A tryptophan in a loop near the N-terminus is the landmark of this site on the terminase small subunit. Beside it lies a largely helical surface, and the target's acidic C-terminal tail is also within reach of the binder, an antibody Fv.

Target sequence: MGNCEKNDWTKTKQYRNLKRFMIQDLENAGLNREPYLDMVGQYMAFWVQLQMLNQDINERGICVEYQNGNNQMGVTDNKSVAAAVRVNARMESILASLGYKARALKSGASAASGEDDEL

Starting antibody: VH: QVQLQQSGAEVKKPGESLKISCKGSGYYFALFYMGWVRQMPGKGLEWMGIIRPSKSKTRYSPSFQGQVTISADKSISTAYMQWSSLKASDTAMYYCARIGGNLFATIFDRNKPYINIWGQGTMVTVSS VL: DIQMTQSPSTLSASVGDRVTITCRASQSFLSDVAWYQQKPGKAPKLLIYQTNILYSGVPSRFSGSESGTEFTLTISSLQPDDFATYYCQQEDKGLFTFGQGTKLEIK

Predicted complex (target, then binder):
Amino acid sequence: MGNCEKNDWTKTKQYRNLKRFMIQDLENAGLNREPYLDMVGQYMAFWVQLQMLNQDINERGICVEYQNGNNQMGVTDNKSVAAAVRVNARMESILASLGYKARALKSGASAASGEDDEL
Amino acid sequence: QVQLQQSGAEVKKPGESLKISCKGSGYYFALFYMGWVRQMPGKGLEWMGIIRPSKSKTRYSPSFQGQVTISADKSISTAYMQWSSLKASDTAMYYCARIGGNLFATIFDRNKPYINIWGQGTMVTVSS
Amino acid sequence: DIQMTQSPSTLSASVGDRVTITCRASQSFLSDVAWYQQKPGKAPKLLIYQTNILYSGVPSRFSGSESGTEFTLTISSLQPDDFATYYCQQEDKGLFTFGQGTKLEIK
């Protein structure tokens, strides 16, 4: 609650650049209209959620301790992992609906930058 | 509880070899990159290099290429830094640093790393 | 290959002051900045990443911003716990670069 309310991911450079990139792509394809604009909006809303989920996973890991009443501790899965899987899958579905094919994007990035593959 | 535990302080003479360690716990070690940072007495932070433990792939800062070896043994969740021949100028505090980043991402939004967990440091003193 | 120039090197301030620390990229800067706090004898701690995202547990008096090639860490009302050395950092393709540091001292 507190940490989720402290940060505004829509104020990041990454948010603005990605949204601008996707809208420009729609304009270049003659698709800068509904429903495609709404799909970009939905994608960006999920993108914000995914950043918060990734942050939680980075901080707490994929297994977390919880207090099971007074002075009892247990270990369970971090619920943010399952949520992140679902959000990420929905985002990929939106990309496919907007015409972004993973093969074409990966091919271009990988071919141009051998350094990304080294790490 | 995510933690990085480094090996203890070292006192060495010039020319000696040294291998220091950084053990990660509370997370899947192989899923996260590990970096190393040097801090000479009274000076700032210096990036030394990074390793991807799952593939044992490294990238060194140009200033440290050929000066040290970074490695990892994912079976015991441990990263290492080693010198084949120490110099007095290697006297410094050495931190391991776990690199945070997006575990889940699409093709558009990956590779925004930051250092979210630091080891406690290993002081290395090299003197005659 | 990007260098980060941090200023000032030393800053004297009093409890309650608003302080600003600046980090400037030597070239056109395409990525974000992180800010770290370090106290003597201790490992650094992450304060801010992605230029303006507060790390968990960091007090809201800390904030980050950018303008042009400059990145700024602001402490809105300095507290005794805030006297420390601050570093900015950027990353490009797995290579991290730190600023020289700003030592924040009690006036």
């Amino acid at each position: 609650m507190g940490n989720c309310e402290k940060n505004d991911w829509t104020k990041t450079k990454q948010y603005r650049n990605l949204k601008r990139f996707m809208i420009q792509d729609l304009e270049n394809a003659g698709l800068n209209r509904e429903p495609y604009l709404d799909m970009v909006g939905q994608y960006m809303a999920f993108w914000v959620q995914l950043q918060m989920l990734n942050q939680d996973i980075n901080e707490r890991g994929i297994c977390v301790e919880y207090q099971n009443g007074n002075n009892q501790m247990g270990v369970t899965d971090n619920k943010s992992v399952a949520a992140a899987v679902r959000v990420n899958a929905r985002m990929e579905s939106i990309l496919a609906s907007l015409g972004y094919k993973a093969r074409a994007l990966k091919s271009g990035a990988s071919a141009a930058s051998g350094e990304d593959d080294e790490l | 509880q995510v933690q990085l535990q480094q090996s203890g302080a070292e006192v060495k003479k010039p020319g000696e070899s040294l291998k220091i360690s950084c053990k990660g716990s509370g997370y899947y070690f192989a899923l996260f990159y590990m970096g190393w940072v040097r801090q000479m007495p009274g000076k700032g932070l210096e990036w030394m290099g990074i390793i991807r433990p799952s593939k044992s792939k490294t990238r060194y800062s140009p200033s440290f290429q050929g000066q040290v070896t970074i490695s990892a043994d994912k079976s015991i969740s441990t990263a290492y830094m080693q010198w084949s021949s120490l110099k007095a100028s290697d006297t410094a505090m050495y931190y391991c640093a776990r690199i945070g980043g997006n575990l889940f991402a699409t093709i558009f939004d990956r590779n925004k790393p930051y250092i979210n967990i630091w080891g406690q440091g290993t002081m290395v003193t090299v003197s005659s | 290959d990007i260098q980060m120039t941090q200023s000032p090197s030393t800053l004297s301030a009093s409890v309650g002051d608003r302080v600003t620390i600046t980090c400037r990229a030597s070239q056109s800067f395409l990525s974000d900045v992180a800010w770290y706090q370090q106290k003597p004898g201790k490992a650094p701690k992450l304060l801010i990443y992605q230029t303006n995202i507060l790390y968990s547990g960091v007090p809201s008096r800390f904030s980050g911003s950018e303008s042009g090639t400059e990145f700024t860490l602001t402490i809105s009302s300095l507290q005794p716990d805030d006297f420390a050395t601050y570093y900015c950092q950027q990353e490009d393709k797995g290579l991290f670069t730190f600023g020289q540091g700003t030592k924040l001292e009690i006036k």

A structure prediction model produced every structure and binding outcome here; none was measured. Antibody residues carry HC (heavy chain) or LC (light chain), numbered sequentially along each chain, and unmarked residues belong to the target. Each trial mutates the template, the best design so far.

HC Phe104, in CDR-H3, packs against Ile57, Val81, Ala84 and Val85 while its backbone hydrogen-bonds to Asn54. If HC F104G were adopted, would it be worth keeping?

Result: No, predicted binding declines sharply, and no reliable pose emerges. Glycine probably leaves the hydrophobic patch uncovered and loosens the loop.

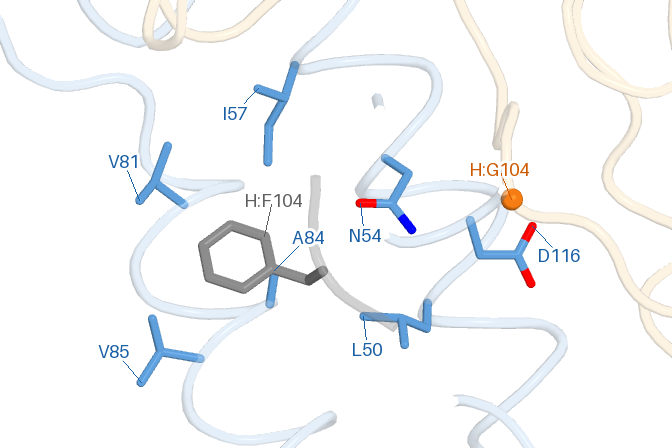
HC F104G laid onto the template's pose near Asn54, Ile57, Val81 and Val85, with the old side chain gray, the new residue orange and target residues blue. Throughout, dashed lines are the polar contacts of just the one model drawn; the text goes by what most predictions agree on, which may be fewer bonds.

Does HC F104M, which offers that same patch a flexible hydrophobic side chain, bind more tightly than the template?

Result: No, modelled binding is weaker, again without a trustworthy pose. Hydrophobicity alone seems insufficient, and the flat, rigid ring may matter.

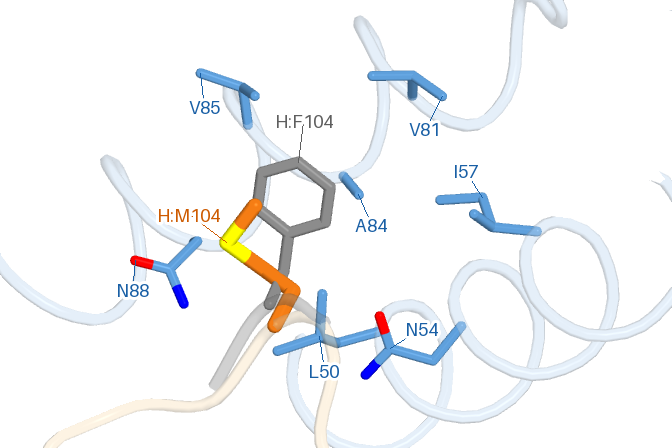
HC F104M with Ile57, Val81, Ala84 and Val85.

LC Leu30, in CDR-L1, has no steady contact, while framework residue LC Tyr49 packs on Trp9 and Gln55 and hydrogen-bonds to the latter. What is the outcome of LC L30D + LC Y49F?

Result: A predicted improvement, and this becomes the template. LC Asp30 gains a hydrogen bond to Asn17, while LC Phe49 keeps the packing and gives up the hydroxyl's bond. The new polar contact may explain the gain, but neither mutation is tested alone.

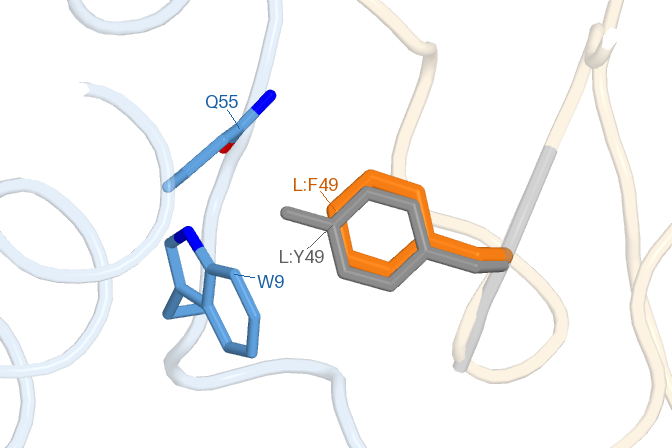
LC Y49F with Trp9 and Gln55.

HC Ile50, in CDR-H2, grazes Leu119, and the backbone of HC Arg110, in CDR-H3, bonds to Gln14. In which direction does HC I50L + HC R110K push binding?

Result: Nowhere much, by prediction, so the template stays. HC Leu50 packs on Leu119, and HC Lys110 keeps the backbone bond. Elsewhere, HC Arg52 trades its hold on Leu119 for a salt bridge with Glu118, and HC Asn102 loses its bond to Gln51. Gains and losses may cancel.

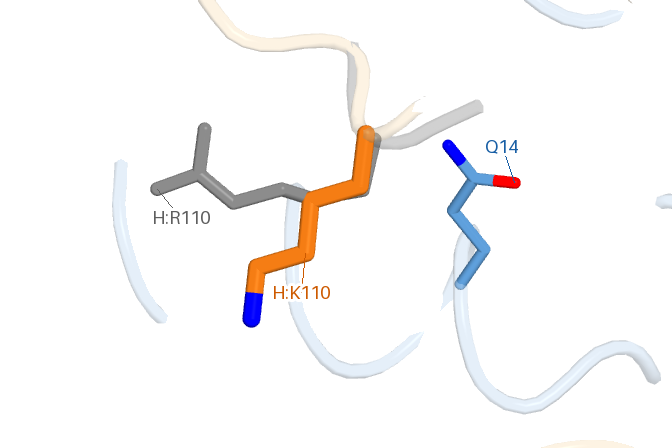
HC R110K with Gln14.

HC Phe104 covers the patch around Val81, whereas LC Glu91, in CDR-L3, makes no lasting contact. Would HC F104W + LC E91P be worth adopting?

Result: No, computed binding declines. The tryptophan keeps the old contacts and reaches Asn88, but HC Asn102 no longer packs on Asn54, nor HC Arg52 on Leu119. The larger ring may shift its neighbours, or the proline, still away from the target, may distort CDR-L3.

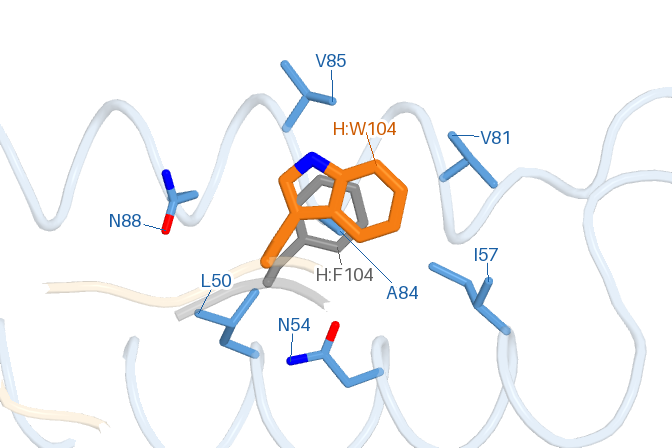
HC F104W with Ile57, Val81, Val85 and Asn88.

HC Tyr33, in CDR-H1, packs on Leu119. In CDR-H3, the HC Leu103 backbone bonds to Asn54, and HC Asn111 brushes Ala111 and Ala112. LC Ile53, in CDR-L2, rests against Asn7, Trp9 and Thr12. Does HC Y33W + HC L103V + HC N111R + LC I53N tighten binding?

Result: No, predicted binding is far weaker, with no dependable pose. A polar asparagine in place of the hydrophobic contact with Trp9 is one plausible cause, but the blame cannot be assigned.

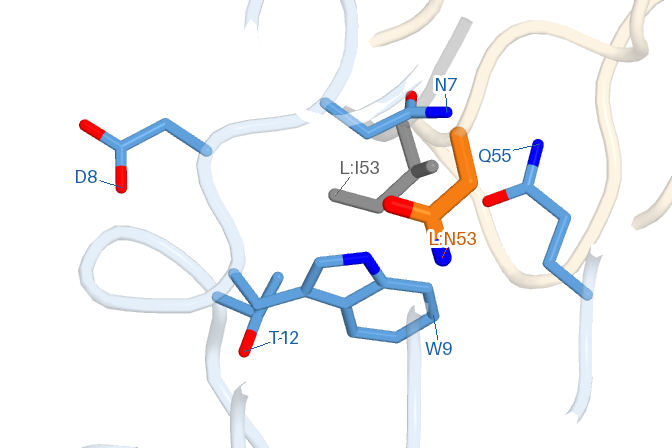
LC I53N with Asn7, Trp9 and Thr12.

HC Leu31, in CDR-H1, and HC Lys112, in CDR-H3, only skim Ala109 and Gln14, respectively. LC Asn52 bonds to the Lys11 backbone, and LC Glu91 has no stable partner. What comes of HC L31R + HC K112R + LC N52D + LC E91D?

Result: A large predicted reduction, and the pose becomes uncertain. Aspartate cannot donate a hydrogen bond as asparagine does, which could break the link to Lys11, though the other mutations may contribute.

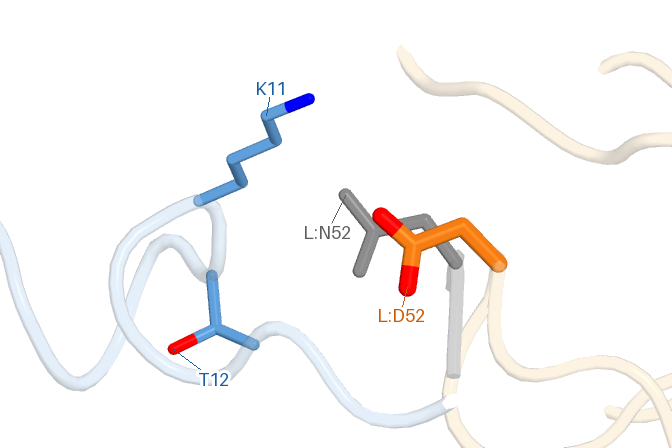
LC N52D with Lys11 and Thr12.

With HC Leu31 at the fringe of Ala109 and LC Phe49 against Trp9 and Gln55, which way does HC L31V + LC F49I move binding?

Result: It stays put in the model, and the template is unchanged. HC Val31 has no steady contact, and LC Ile49 loses Gln55 but retains Trp9. An aliphatic side chain can apparently serve here.

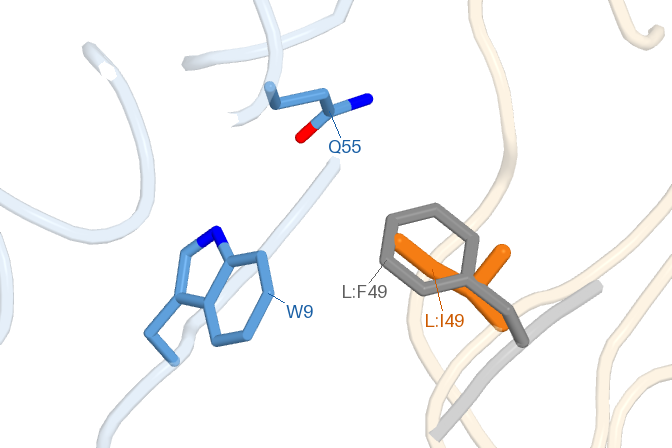
LC F49I with Trp9 and Gln55.

HC Leu103 meets Asn54 through its backbone, and HC Ile107, further along CDR-H3, packs on Ala102. Would HC L103V + HC I107P be worth keeping?

Result: Not especially; expected binding barely changes. HC Val103 keeps the backbone bond and packs on Ile57, while HC Pro107 lies against Leu95. These contacts may offset the loss of those from HC Arg52 to Leu119 and HC Asn102 to Gln51. The valine is tolerated here, so it is unlikely to explain the earlier collapse by itself.

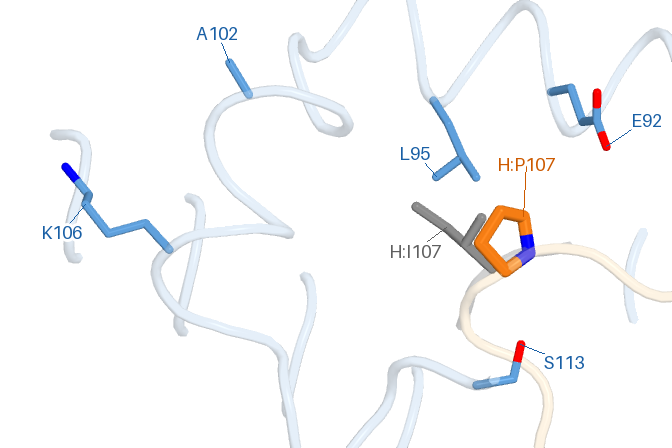
HC I107P with Leu95 and Ala102.

LC Leu54, in CDR-L2, engages Asn7 only through its backbone. Does the LC L54F variant bind more tightly than the template?

Result: Yes, it is predicted to, and it becomes the template. The ring packs on Lys6 and Asn7, and the backbone now also bonds to Asn3 and Gln55. This lone mutation earns the credit, probably because a broader side chain settles the loop against the target's N-terminus.

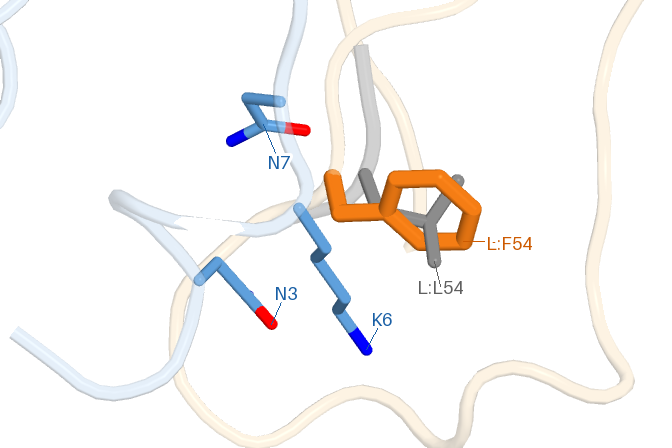
LC L54F with Asn3, Lys6 and Asn7.

The backbone of HC Gly101, in CDR-H3, bonds to Asn58, while LC Gly94, in CDR-L3, has no persistent contact. What is the outcome of HC G101Q + LC G94Y?

Result: A computed improvement, and both mutations enter the template. HC Gln101 preserves the backbone bond, and LC Tyr94 packs on Asp117 and Leu119. The added grip on the tail is the more visible explanation, though replacing either glycine could also stiffen a loop.

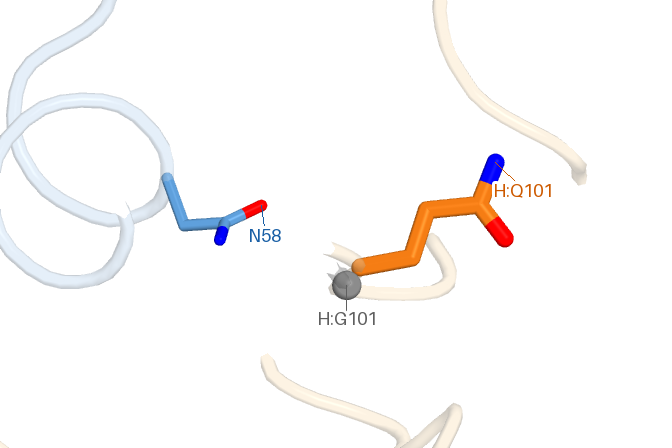
HC G101Q with Asn58.

HC Phe104 now touches Leu50 as well as its earlier partners, and HC Asp109 hydrogen-bonds to Trp47. LC Phe54 packs on Lys6 and Asn7, and LC Tyr55 on Glu59. In which direction does HC F104Y + HC D109E + LC F54K + LC Y55H push binding?

Result: Neither way appreciably, in the prediction, so the template stands. HC Tyr104 keeps the patch except for Leu50. HC Glu109 and LC His55 both bond to and pack on their respective partners, Trp47 and Glu59. LC Lys54 keeps its backbone bonds but loses the packing, and LC Val58 loses its bond to Lys6. The gains may mask the losses.

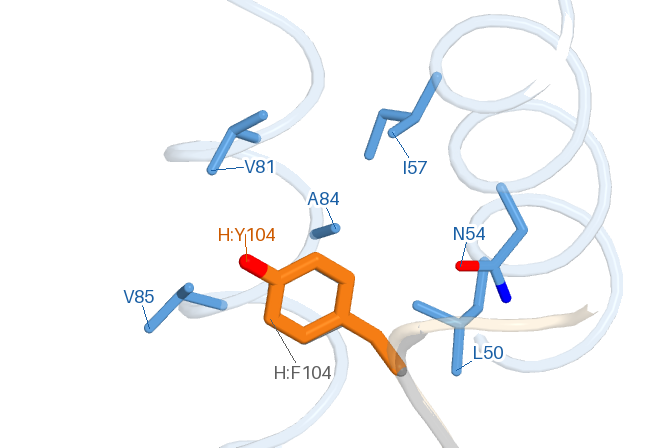
HC F104Y with Leu50, Ile57, Val81 and Val85.

LC Phe49 still lies against Trp9 and Gln55. If LC F49V were adopted, would it be worth keeping?

Result: No, modelled binding declines. Valine makes no steady contact with the target. Tyrosine, phenylalanine and isoleucine all reach Trp9, so valine is probably just too short.

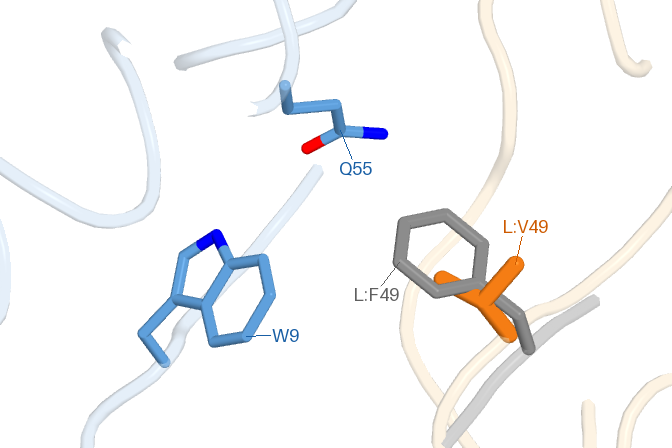
LC F49V with Trp9 and Gln55.

HC Arg52, in CDR-H2, packs on Leu119 and bonds to its backbone. HC Phe108, in CDR-H3, touches Leu18, Phe21, Leu95, Tyr100 and Ala109. The LC Ser31 backbone bonds to Lys13, and LC Tyr55 rests on Glu59. Does HC R52D + HC F108L + LC S31D + LC Y55Q bind more tightly than the template?

Result: Yes, predicted binding is tighter, and all are carried forward. HC Leu108 packs on Leu18, Met22 and Leu95, while LC Asp31 and LC Gln55 preserve their predecessors' contacts. HC Asp52 still packs on Leu119 but loses the hydrogen bond. Nearby, HC Lys55 forms a salt bridge with Glu118, HC Lys57 bonds to the Leu119 backbone, and the HC Asn111 backbone bonds to Asp117. This rearrangement around the tail may drive the gain, although no mutation is isolated.

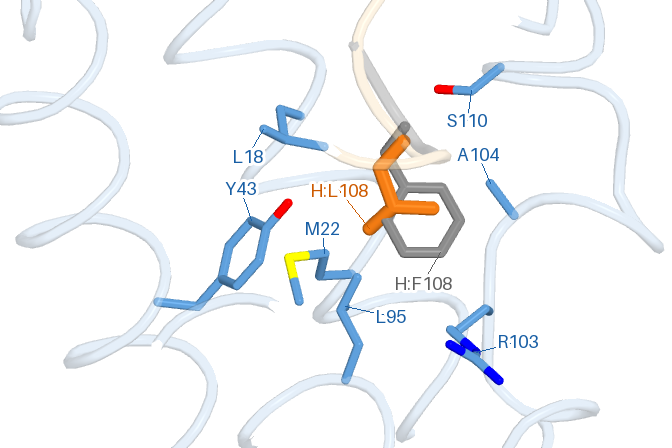
HC F108L with Leu18, Met22 and Leu95.

That variant is the best overall, with a confidently modelled interface and far better predicted binding than the start. It carries HC R52D + G101Q + F108L and LC L30D + S31D + Y49F + L54F + Y55Q + G94Y.

Final antibody: VH: QVQLQQSGAEVKKPGESLKISCKGSGYYFALFYMGWVRQMPGKGLEWMGIIDPSKSKTRYSPSFQGQVTISADKSISTAYMQWSSLKASDTAMYYCARIGQNLFATILDRNKPYINIWGQGTMVTVSS VL: DIQMTQSPSTLSASVGDRVTITCRASQSFDDDVAWYQQKPGKAPKLLIFQTNIFQSGVPSRFSGSESGTEFTLTISSLQPDDFATYYCQQEDKYLFTFGQGTKLEIK

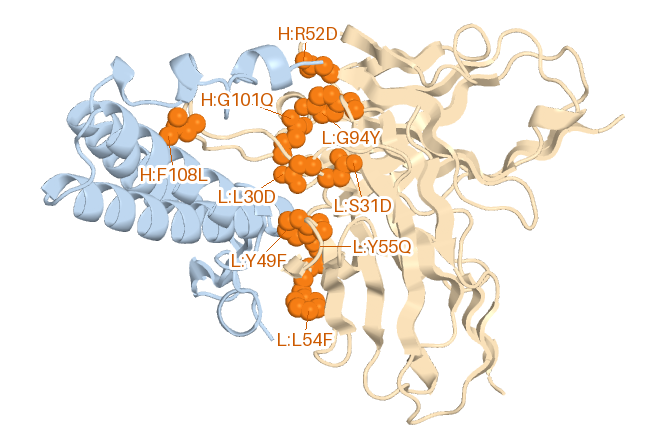
The final complex, with the target pale blue, the binder pale orange and side chains that differ from the start as orange spheres.

On the helices, the predictions favor phenylalanine at HC 104 against Ile57, Val81, Ala84 and Val85, with tyrosine tolerated in combination. They also favor designs with a hydrophobic residue at HC 108 near Leu18 and Leu95, and with CDR-H3 hydrogen bonds to Trp47, Asn54 and Asn58 intact.

Around Trp9, they favor a hydrophobic side chain long enough to reach it from LC 49, and phenylalanine at LC 54. The best design also retains LC Asn52 and LC Ile53. It gains in combinations that put aspartate at LC 30 beside Asn17, and that engage the acidic tail through LC Tyr94 and the CDR-H2 lysines.

The predictions argue against glycine or methionine at HC 104 and valine at LC 49. Tryptophan at HC 104, aspartate at LC 52 and asparagine at LC 53 also call for caution, though each is seen only alongside other mutations.